# Mutations in a minibinder against an Fe2OG dioxygenase domain-containing protein

The target is an Fe2OG dioxygenase domain-containing protein.

Target sequence: MRPNYLTVDDVLTEEEITAIHEKMSPKLTRGKIGNPKDRWKRRSRVAWIANDEEHADVNEVMEKLCGVLRDVSRRHWKVELPVIEPVQYTHYAIGEWYGWHVDVGESAGPHRIVSASVELDDPKDYCGGGLKFFDHTQPNPPRRKGMMTLFPSMMCHKAKTVWWGKRRSLVMWAGFG

Starting binder sequence: MDEEWKYLIKQMERIEKMIKALLHFVKSPKYNREFLILLIEQVLRQLRKVIRELIKLIEKEEIDE

Here is the predicted structure of the unmutated complex.
């Protein structure tokens, strides 16, 4: 059985990844879950990459990633995704995680159709971590640096606990709006 | 209530969110049938796993009698 997710290698260069880290790492704050009573389900740090003058130096790269997401979704799933939310830069250090969740719902945005995650660290530089799906027939995606994983936003998934090092990623949500 | 039962309830709440998202997709003028089948399959797989976990919990309670 084929996985219900898609992967695309080499969506970012090393230079682009370095620039993203330099711009966004100082902006990290404690991650939030939309429903306040679910806050204990996530321990991470995040920063949002808005499409504004503040982030102009990385916005061209973000537009490239949006293009990849749209093109892959159109080719493989035959869906057009005109709205993409500001990209989230995420950070999981030792002991950090994000429990089982879906990317759809009242506080998340019922308009989300496709979620994507782009790996920003080499897996040899951390232990654990990474995306896992609740449906056990779905293998864990590869964690190759610079790879994008695309999946339906309704798929229940988690970010596994990081045991040492750190795992950083870009997270994207796309939909009809 | 047992932590295992609380976990199952949260999975059911996630299924509710999945079904609402599926309905939103179907109502969109831009839906795609192949992608819709993939989404429906994800709901079924989530439900199947919840049912398996429920059966295990019921069997555990029967042993504890």
């Amino acid at each position: 059985m084929r996985p219900n997710y898609l992967t695309v290698d080499d969506v970012l260069t090393e230079e682009e990844i370095t620039a993203i880290h330099e711009k966004m790492s100082p902006k990290l704050t404690r991650g939030k879950i939309g429903n306040p009573k679910d806050r204990w389900k996530r321990r991470s740090r995040v920063a949002w990459i808005a499409n504004d003058e503040e982030h102009a130096d990385v916005n061209e790269v973000m537009e490239k990633l949006c293009g990849v997401l749209r093109d892959v979704s159109r080719r493989h799933w035959k869906v057009e995704l005109p709205v993409i939310e500001p990209v989230q830069y995420t950070h999981y250090a030792i002991g950090e995680w994000y429990g089982w969740h879906v990317d759809v719902g009242e506080s998340a945005g019922p308009h989300r159709i496709v979620s994507a995650s782009v790996e920003l660290d080499d897996p040899k530089d951390y232990c654990g971590g990474g995306l896992k799906f609740f449906d056990h027939t779905q293998p864990n995606p590869p964690r190759r640096k610079g790879m994008m994983t695309l999946f339906p936003s309704m798929m229940c998934h988690k970010a596994k606990t990081v045991w040492w090092g750190k795992r950083r990623s870009l997270v994207m949500w796309a939909g009809f709006g | 209530m047992d932590e295992e039962w609380k976990y199952l309830i949260k999975q059911m709440e996630r299924i509710e969110k999945m079904i609402k998202a599926l309905l939103h997709f179907v109502k969109s003028p831009k839906y795609n049938r192949e992608f819709l089948i993939l989404l429906i399959e994800q709901v079924l797989r989530q439900l199947r796993k919840v049912i398996r976990e429920l059966i295990k919990l019921i069997e555990k309670e029967e042993i504890d009698e």

All structures and changes in binding described here come from computation, not from measurement.

## 1. F25L

In predicted binding, the F25L variant is essentially unchanged from the starting design, which remains the reference, the best design so far. Binder Phe25, in helix 1, lies against target Ile113 and Phe176, whereas the smaller leucine reaches only Phe176. Elsewhere, binder Gln42 gains a hydrogen bond to target Asp135, and binder Leu38 leaves target Pro152. An aliphatic side chain appears to be an adequate substitute for the ring in this background.

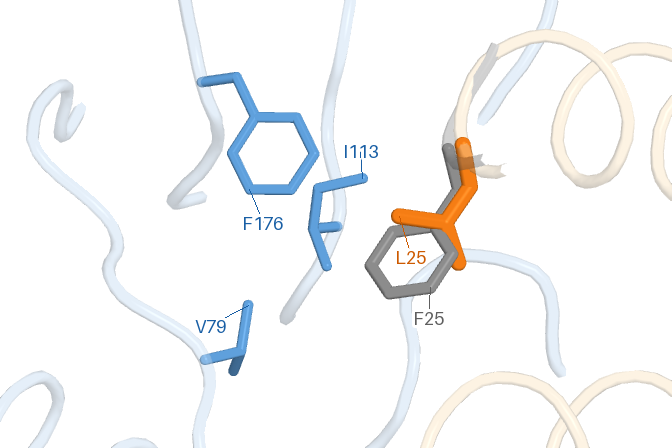
F25L, with the old side chain in gray, the new one in orange, and target Val79, Ile113 and Phe176 in blue. The close-ups each come from a single predicted structure, whose polar contacts are dashed; the text counts only contacts that most of the models share.

## 2. K10R

As a result of K10R, predicted affinity is neither clearly gained nor lost, and the reference stands. Binder Lys10, in helix 1, forms a salt bridge with target Asp38 but also rests against the like-charged target Lys41. Arginine exchanges these interactions for packing against target Trp40. Giving up an attraction together with a repulsion may leave little net difference.

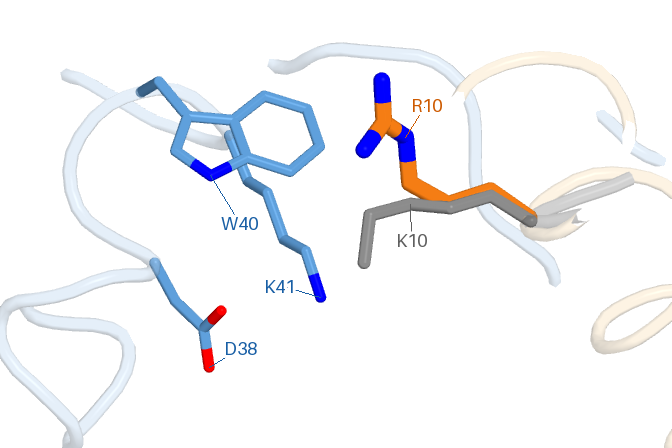
K10R beside target Asp38, Trp40 and Lys41.

## 3. L22K/F35V

Carrying L22K/F35V, the binder is expected to bind far more weakly than the reference, and both mutations are dropped. Binder Leu22, in helix 1, contacts target Met154, while binder Phe35, in helix 2, sits among target Trp77, Val79, Ile113 and Pro152. The variant cannot be placed reliably on the target, so its contacts are unknown. A charge beside the methionine and a smaller side chain in the hydrophobic cluster could each be costly, but the trial does not separate them.

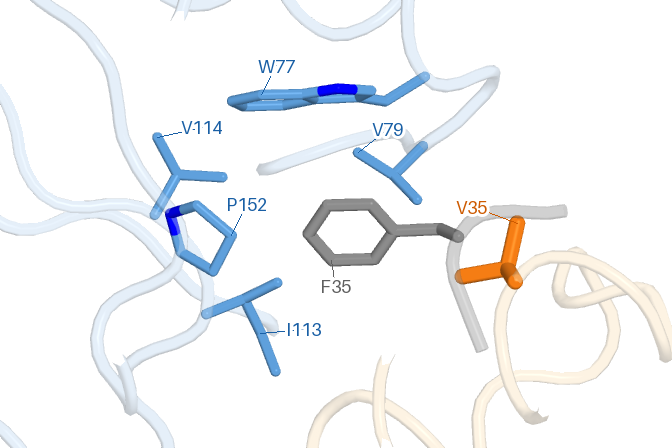
F35V, with the variant superimposed on the reference pose, among target Trp77, Val79, Ile113 and Pro152.

## 4. Y7R

The computed effect of Y7R on target engagement is negligible, and the reference is retained. Binder Tyr7, in helix 1, only grazes target Trp100 and Phe134, and arginine finds no stable partner. Binder Arg14 picks up target His101, and binder Gln42 a hydrogen bond to target Asp135, without evident benefit. Position 7 seems to contribute little in the starting design.

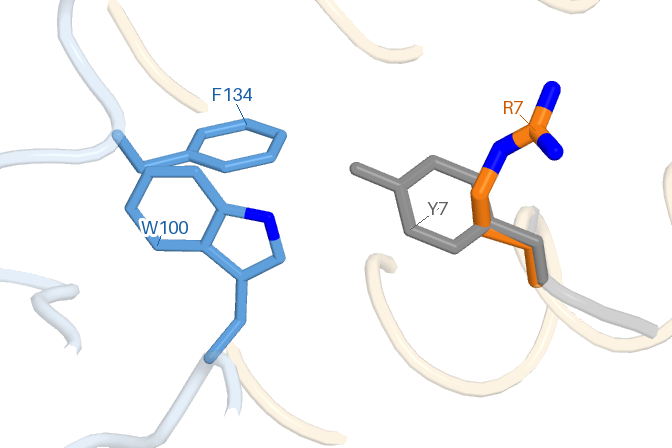
Y7R with target Trp100 and Phe134.

## 5. N32I

The N32I variant is impaired in predicted binding and is not kept. Binder Asn32 lies in the loop between the helices and touches target Lys78, as does the isoleucine that replaces it. The contacts therefore do not explain the loss. One possibility is that the loop accommodates a small polar residue better than a branched hydrophobic one.

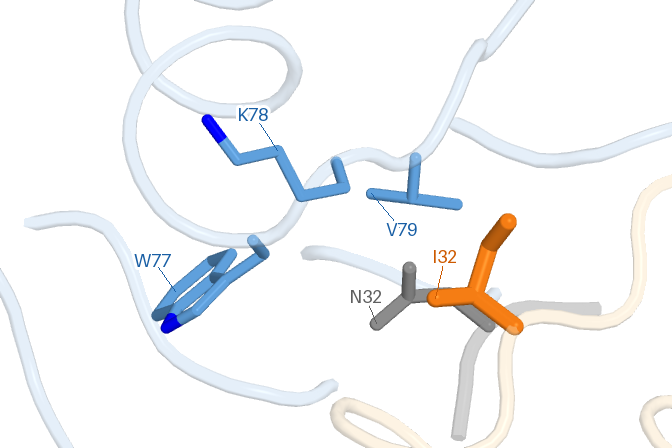
N32I near target Trp77, Lys78 and Val79.

## 6. K30Y/F35K

With K30Y/F35K, much of the predicted affinity is lost, and the pair is discarded. In the reference, binder Lys30 reaches from the loop to target Phe176, and binder Phe35 occupies the cluster around target Trp77 and Ile113. No dependable bound arrangement emerges for the variant. Burying lysine in a nonpolar site is generally unfavorable, and the parallel with trial 3 points to the removal of Phe35, although neither trial tests that alone.

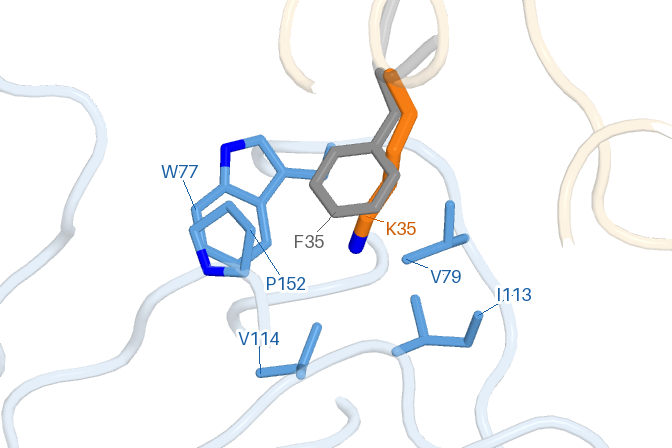
F35K, with the variant superimposed on the reference pose, among target Trp77, Val79, Ile113 and Pro152.

## 7. N32W

Carrying N32W, the binder is predicted to be weaker than the reference, so Asn32 stays. Tryptophan preserves the loop's contact with target Lys78 and adds target Phe176, while binder Lys10 and Arg14 no longer hold their charges close to target Lys41. These apparently helpful changes do not account for the result. Together with N32I, it suggests that hydrophobic bulk suits this loop position poorly.

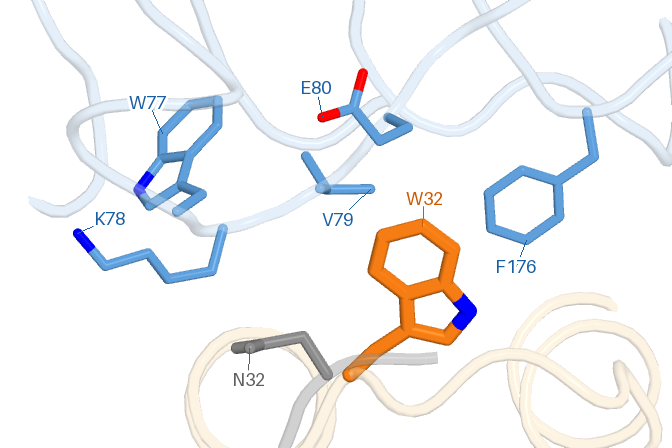
N32W with target Trp77, Lys78, Val79, Glu80 and Phe176.

## 8. K10H/F25Y

Modelled target engagement improves with K10H/F25Y, and this variant becomes the reference. Binder His10 lies against target Trp40, replacing the lysine's interactions with target Asp38 and Lys41. Binder Tyr25 retains the phenylalanine's contacts with target Ile113 and Phe176. Binder Tyr7 now also meets target Trp40. Binder Arg14 gains target His101 and Cys156, while losing its proximity to target Lys41 and its hydrogen bond to the target Trp100 backbone.

A compact, mostly neutral ring at position 10 may fit better beside the target's aromatic and basic residues. Arginine also reached Trp40 without benefit, however, and neither mutation can be credited separately.

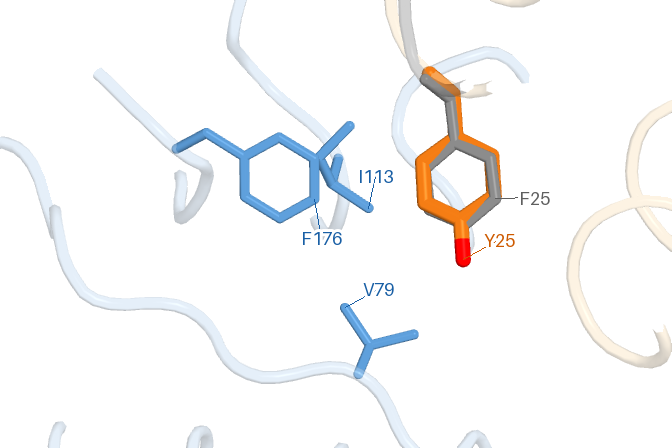
F25Y beside target Val79, Ile113 and Phe176.

## 9. Y7D

In predicted binding, the Y7D variant is impaired, and tyrosine is retained. In the present reference, binder Tyr7 rests against target Arg39, Trp40 and Trp100, whereas aspartate makes no lasting contact. Hydrogen bonds from binder Gln42 and Arg45 to target Asn4, and from binder Gln46 to the target Cys156 backbone, also disappear. The contrast with trial 4 suggests that the ring matters once it is engaged, though the replacements also differ in charge.

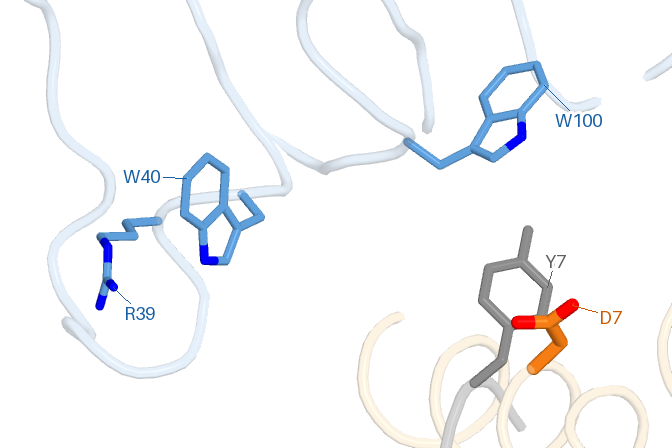
Y7D with target Arg39, Trp40 and Trp100.

## 10. H10L/N32Q

As a result of H10L/N32Q, computed affinity falls sharply, and the reference is unchanged. Binder Leu10 only brushes target Trp40, against which histidine was packed. Binder Gln32 keeps target Lys78 and extends to Val79. Binder Arg14 loses target His101, and binder Gln42 and Gln46 lose their hydrogen bonds to target Asp135 and Cys156, respectively. Poorer packing at position 10 and a disturbed loop are both plausible causes.

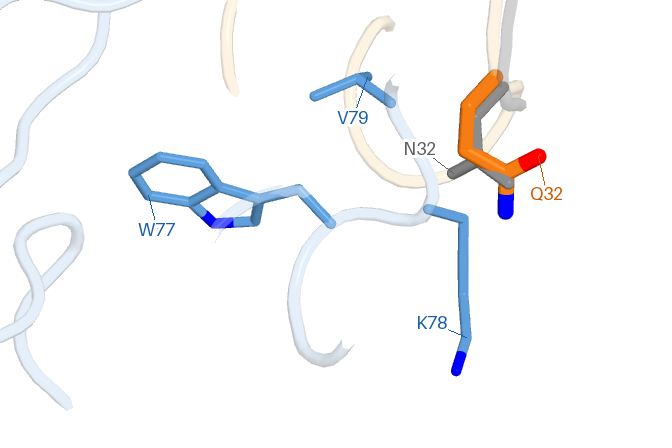
N32Q near target Trp77, Lys78 and Val79.

## 11. R45N

With R45N, the binder is expected to be weaker than the reference, and the mutation is set aside. Binder Arg45, in helix 2, forms a salt bridge with target Asp135 and a hydrogen bond with target Asn4. The shorter, neutral asparagine hydrogen-bonds to Asp135 but loses both the charge pairing and the link to Asn4. Binder Gln42 also loses its hydrogen bonds to these target residues. A long, positive side chain probably helps hold this polar network together.

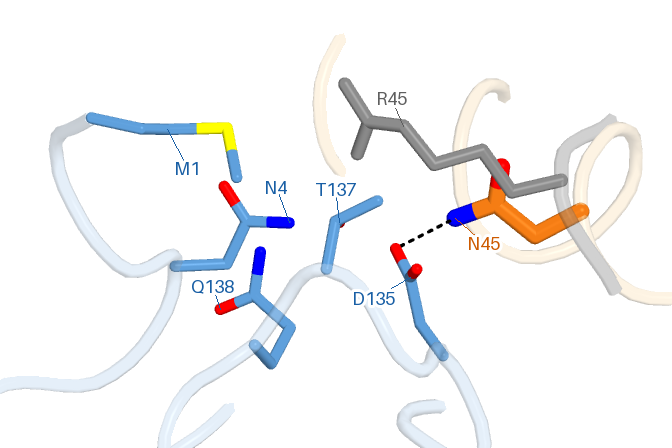
R45N with target Asn4, Asp135 and Thr137.

## 12. R14L

The predicted effect of R14L is improved target engagement, and the variant becomes the new reference. Binder Arg14, in helix 1, contacts target His101 and Cys156, whereas leucine settles against target Trp100, His101 and Val102. Binder His10 gains a hydrogen bond to the target Trp100 backbone, and binder Arg45 gains one to target Thr137.

The improvement comes despite the loss of hydrogen bonds from helix 2 to target Asn4 and Cys156. A nonpolar side chain probably matches this largely aromatic and aliphatic surface better, and avoids the cost of partly burying a charge.

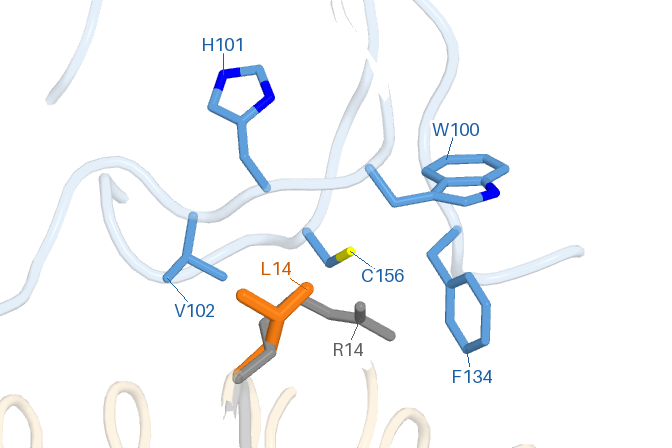
R14L among target Trp100, His101, Val102, Phe134 and Cys156.

## 13. L38V

The L38V variant is severely impaired in modelled binding and is not carried forward. Binder Leu38, in helix 2, lies against target Asn4, while valine makes only glancing contact with target Pro152. Binder His24 also loses target Pro110, and binder Gln42 its hydrogen bond to target Asp135. Valine is shorter and less favorable in a helix, so this seemingly conservative mutation may alter how the binder sits.

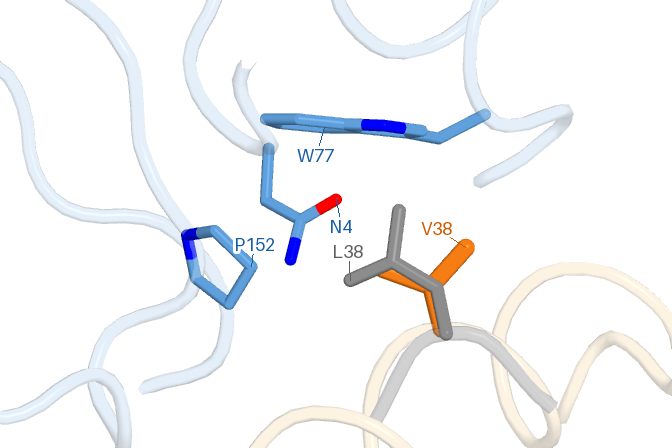
L38V with target Asn4, Trp77 and Pro152.

## 14. H10W/R45Q

H10W/R45Q brings a large loss of predicted affinity, and neither mutation is kept. Binder Trp10 contacts target Trp100 but lacks the histidine's hydrogen bond to that residue's backbone and its packing against target Trp40. Binder Tyr7 and Leu14 both lose target Trp100, which suggests crowding by the larger ring. Binder Gln45 still touches target Asp135, without the salt bridge or the hydrogen bond to target Thr137. This echoes R45N, although either mutation here may contribute.

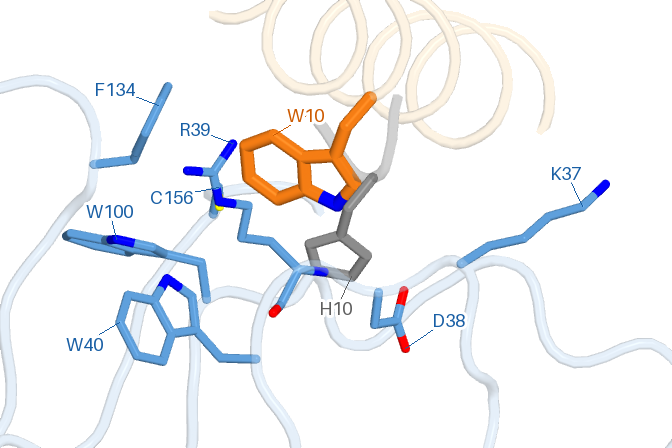
H10W with target Asp38, Arg39, Trp40, Trp100 and Phe134.

## 15. L38V/E53N

Carrying L38V/E53N, the binder is predicted to be far weaker than the reference, which stands. Binder Val38 again trades packing against target Asn4 for a marginal contact with target Pro152. Farther along helix 2, glutamate and asparagine at position 53 both merely skim target Phe134. Binder Gln42 and Arg45 lose hydrogen bonds to target Asp135 and Thr137, respectively. Trial 13 shows that L38V suffices for a large loss, and E53N provides no evident rescue.

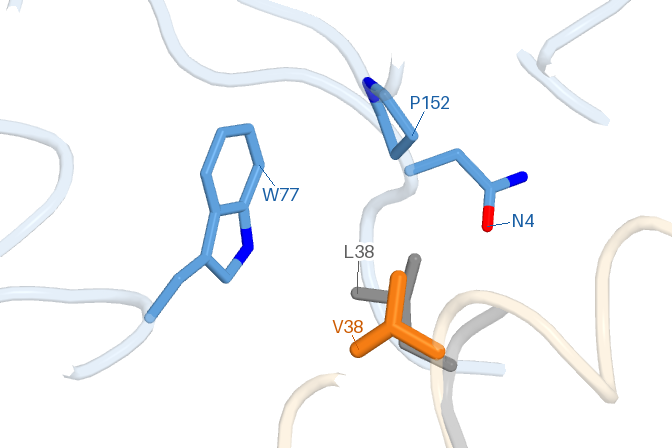
L38V in the L38V/E53N variant, with target Asn4, Trp77 and Pro152.

## 16. H24K/E34I

Computed target engagement is greatly reduced by H24K/E34I, and the pair is dropped. Binder His24, in helix 1, rests on target Pro110, whereas lysine contacts target His111 instead. Binder position 34, in helix 2, has no consistent target partner as either glutamate or isoleucine. Binder Leu14 loses target Val102, and binder Gln42 and Lys49 lose hydrogen bonds to target Asp135 and the target Phe134 backbone. These scattered losses suggest a shift of the binder that cannot be assigned to either mutation.

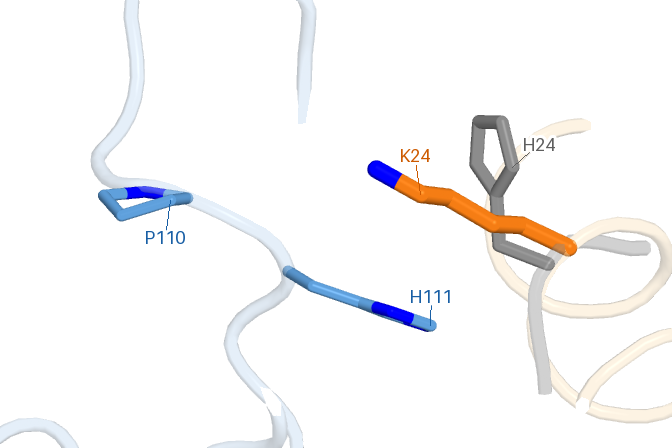
H24K beside target Pro110 and His111.

## 17. M18Q/E41D

In predicted binding, the M18Q/E41D variant is impaired, and the reference is retained. Binder Met18, in helix 1, packs against target Val102 and Met154. Glutamine keeps these contacts and adds a hydrogen bond to the Met154 backbone. In helix 2, binder Glu41 has no stable partner, while Asp41 lightly touches target Asn4 and binder Gln42 loses its packing there. The new hydrogen bond may not repay the cost of placing an amide in nonpolar surroundings, though E41D could also be responsible.

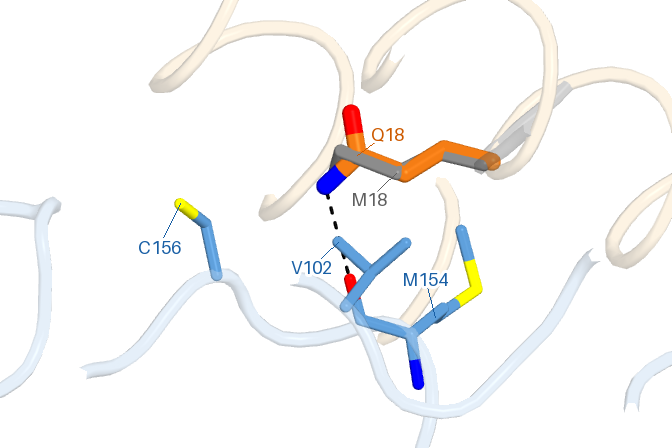
M18Q with target Val102, Met154 and Cys156.

## Final design and interface preferences

The best design overall is the trial 12 variant, which carries K10H/R14L/F25Y. It is predicted to bind far better than the starting design, and its interface is modelled with confidence.

Final binder sequence: MDEEWKYLIHQMELIEKMIKALLHYVKSPKYNREFLILLIEQVLRQLRKVIRELIKLIEKEEIDE

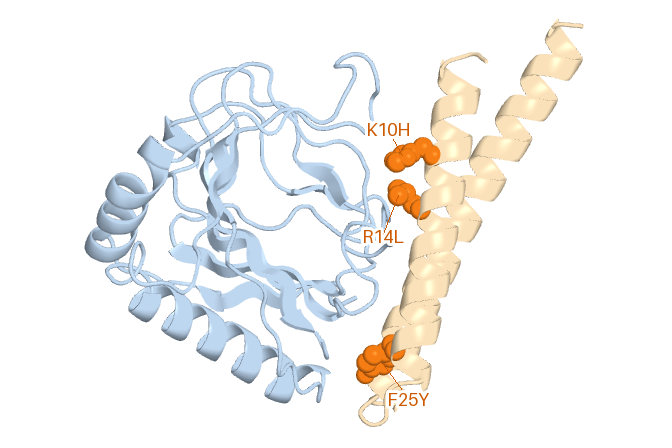
The final complex, with the target in pale blue, the binder in pale orange and the K10H/R14L/F25Y side chains as orange spheres.

The predictions favor a hydrophobic center. Binder Leu14 covers target Trp100, His101 and Val102, and is the only improvement traced to a single mutation. Binder Met18, Leu22 and Leu39 gather around target Met154, Phe35 fills the site formed by target Trp77, Val79, Ile113 and Pro152, and Leu38 reaches target Asn4.

Around this center, the favored design uses rings: binder Tyr7 and His10 near target Trp40 and Trp100, His24 on target Pro110, and Tyr25 on target Ile113 and Phe176. Support for these histidines and Tyr25 comes only from paired mutations, and leucine is tolerated at position 25 in the starting design. On the polar side, the predictions favor a long, positive residue at binder position 45 to pair with target Asp135, flanked by hydrogen bonds from binder Gln42 and Lys49. They also favor the small, polar Asn32 in the binder's loop.

The predictions argue most directly against valine at binder position 38, hydrophobic bulk at 32, a short neutral residue at 45 and aspartate at 7. With less certainty, they disfavor replacing Phe35, placing polar or charged residues at 18 and 22, and putting leucine or tryptophan at 10.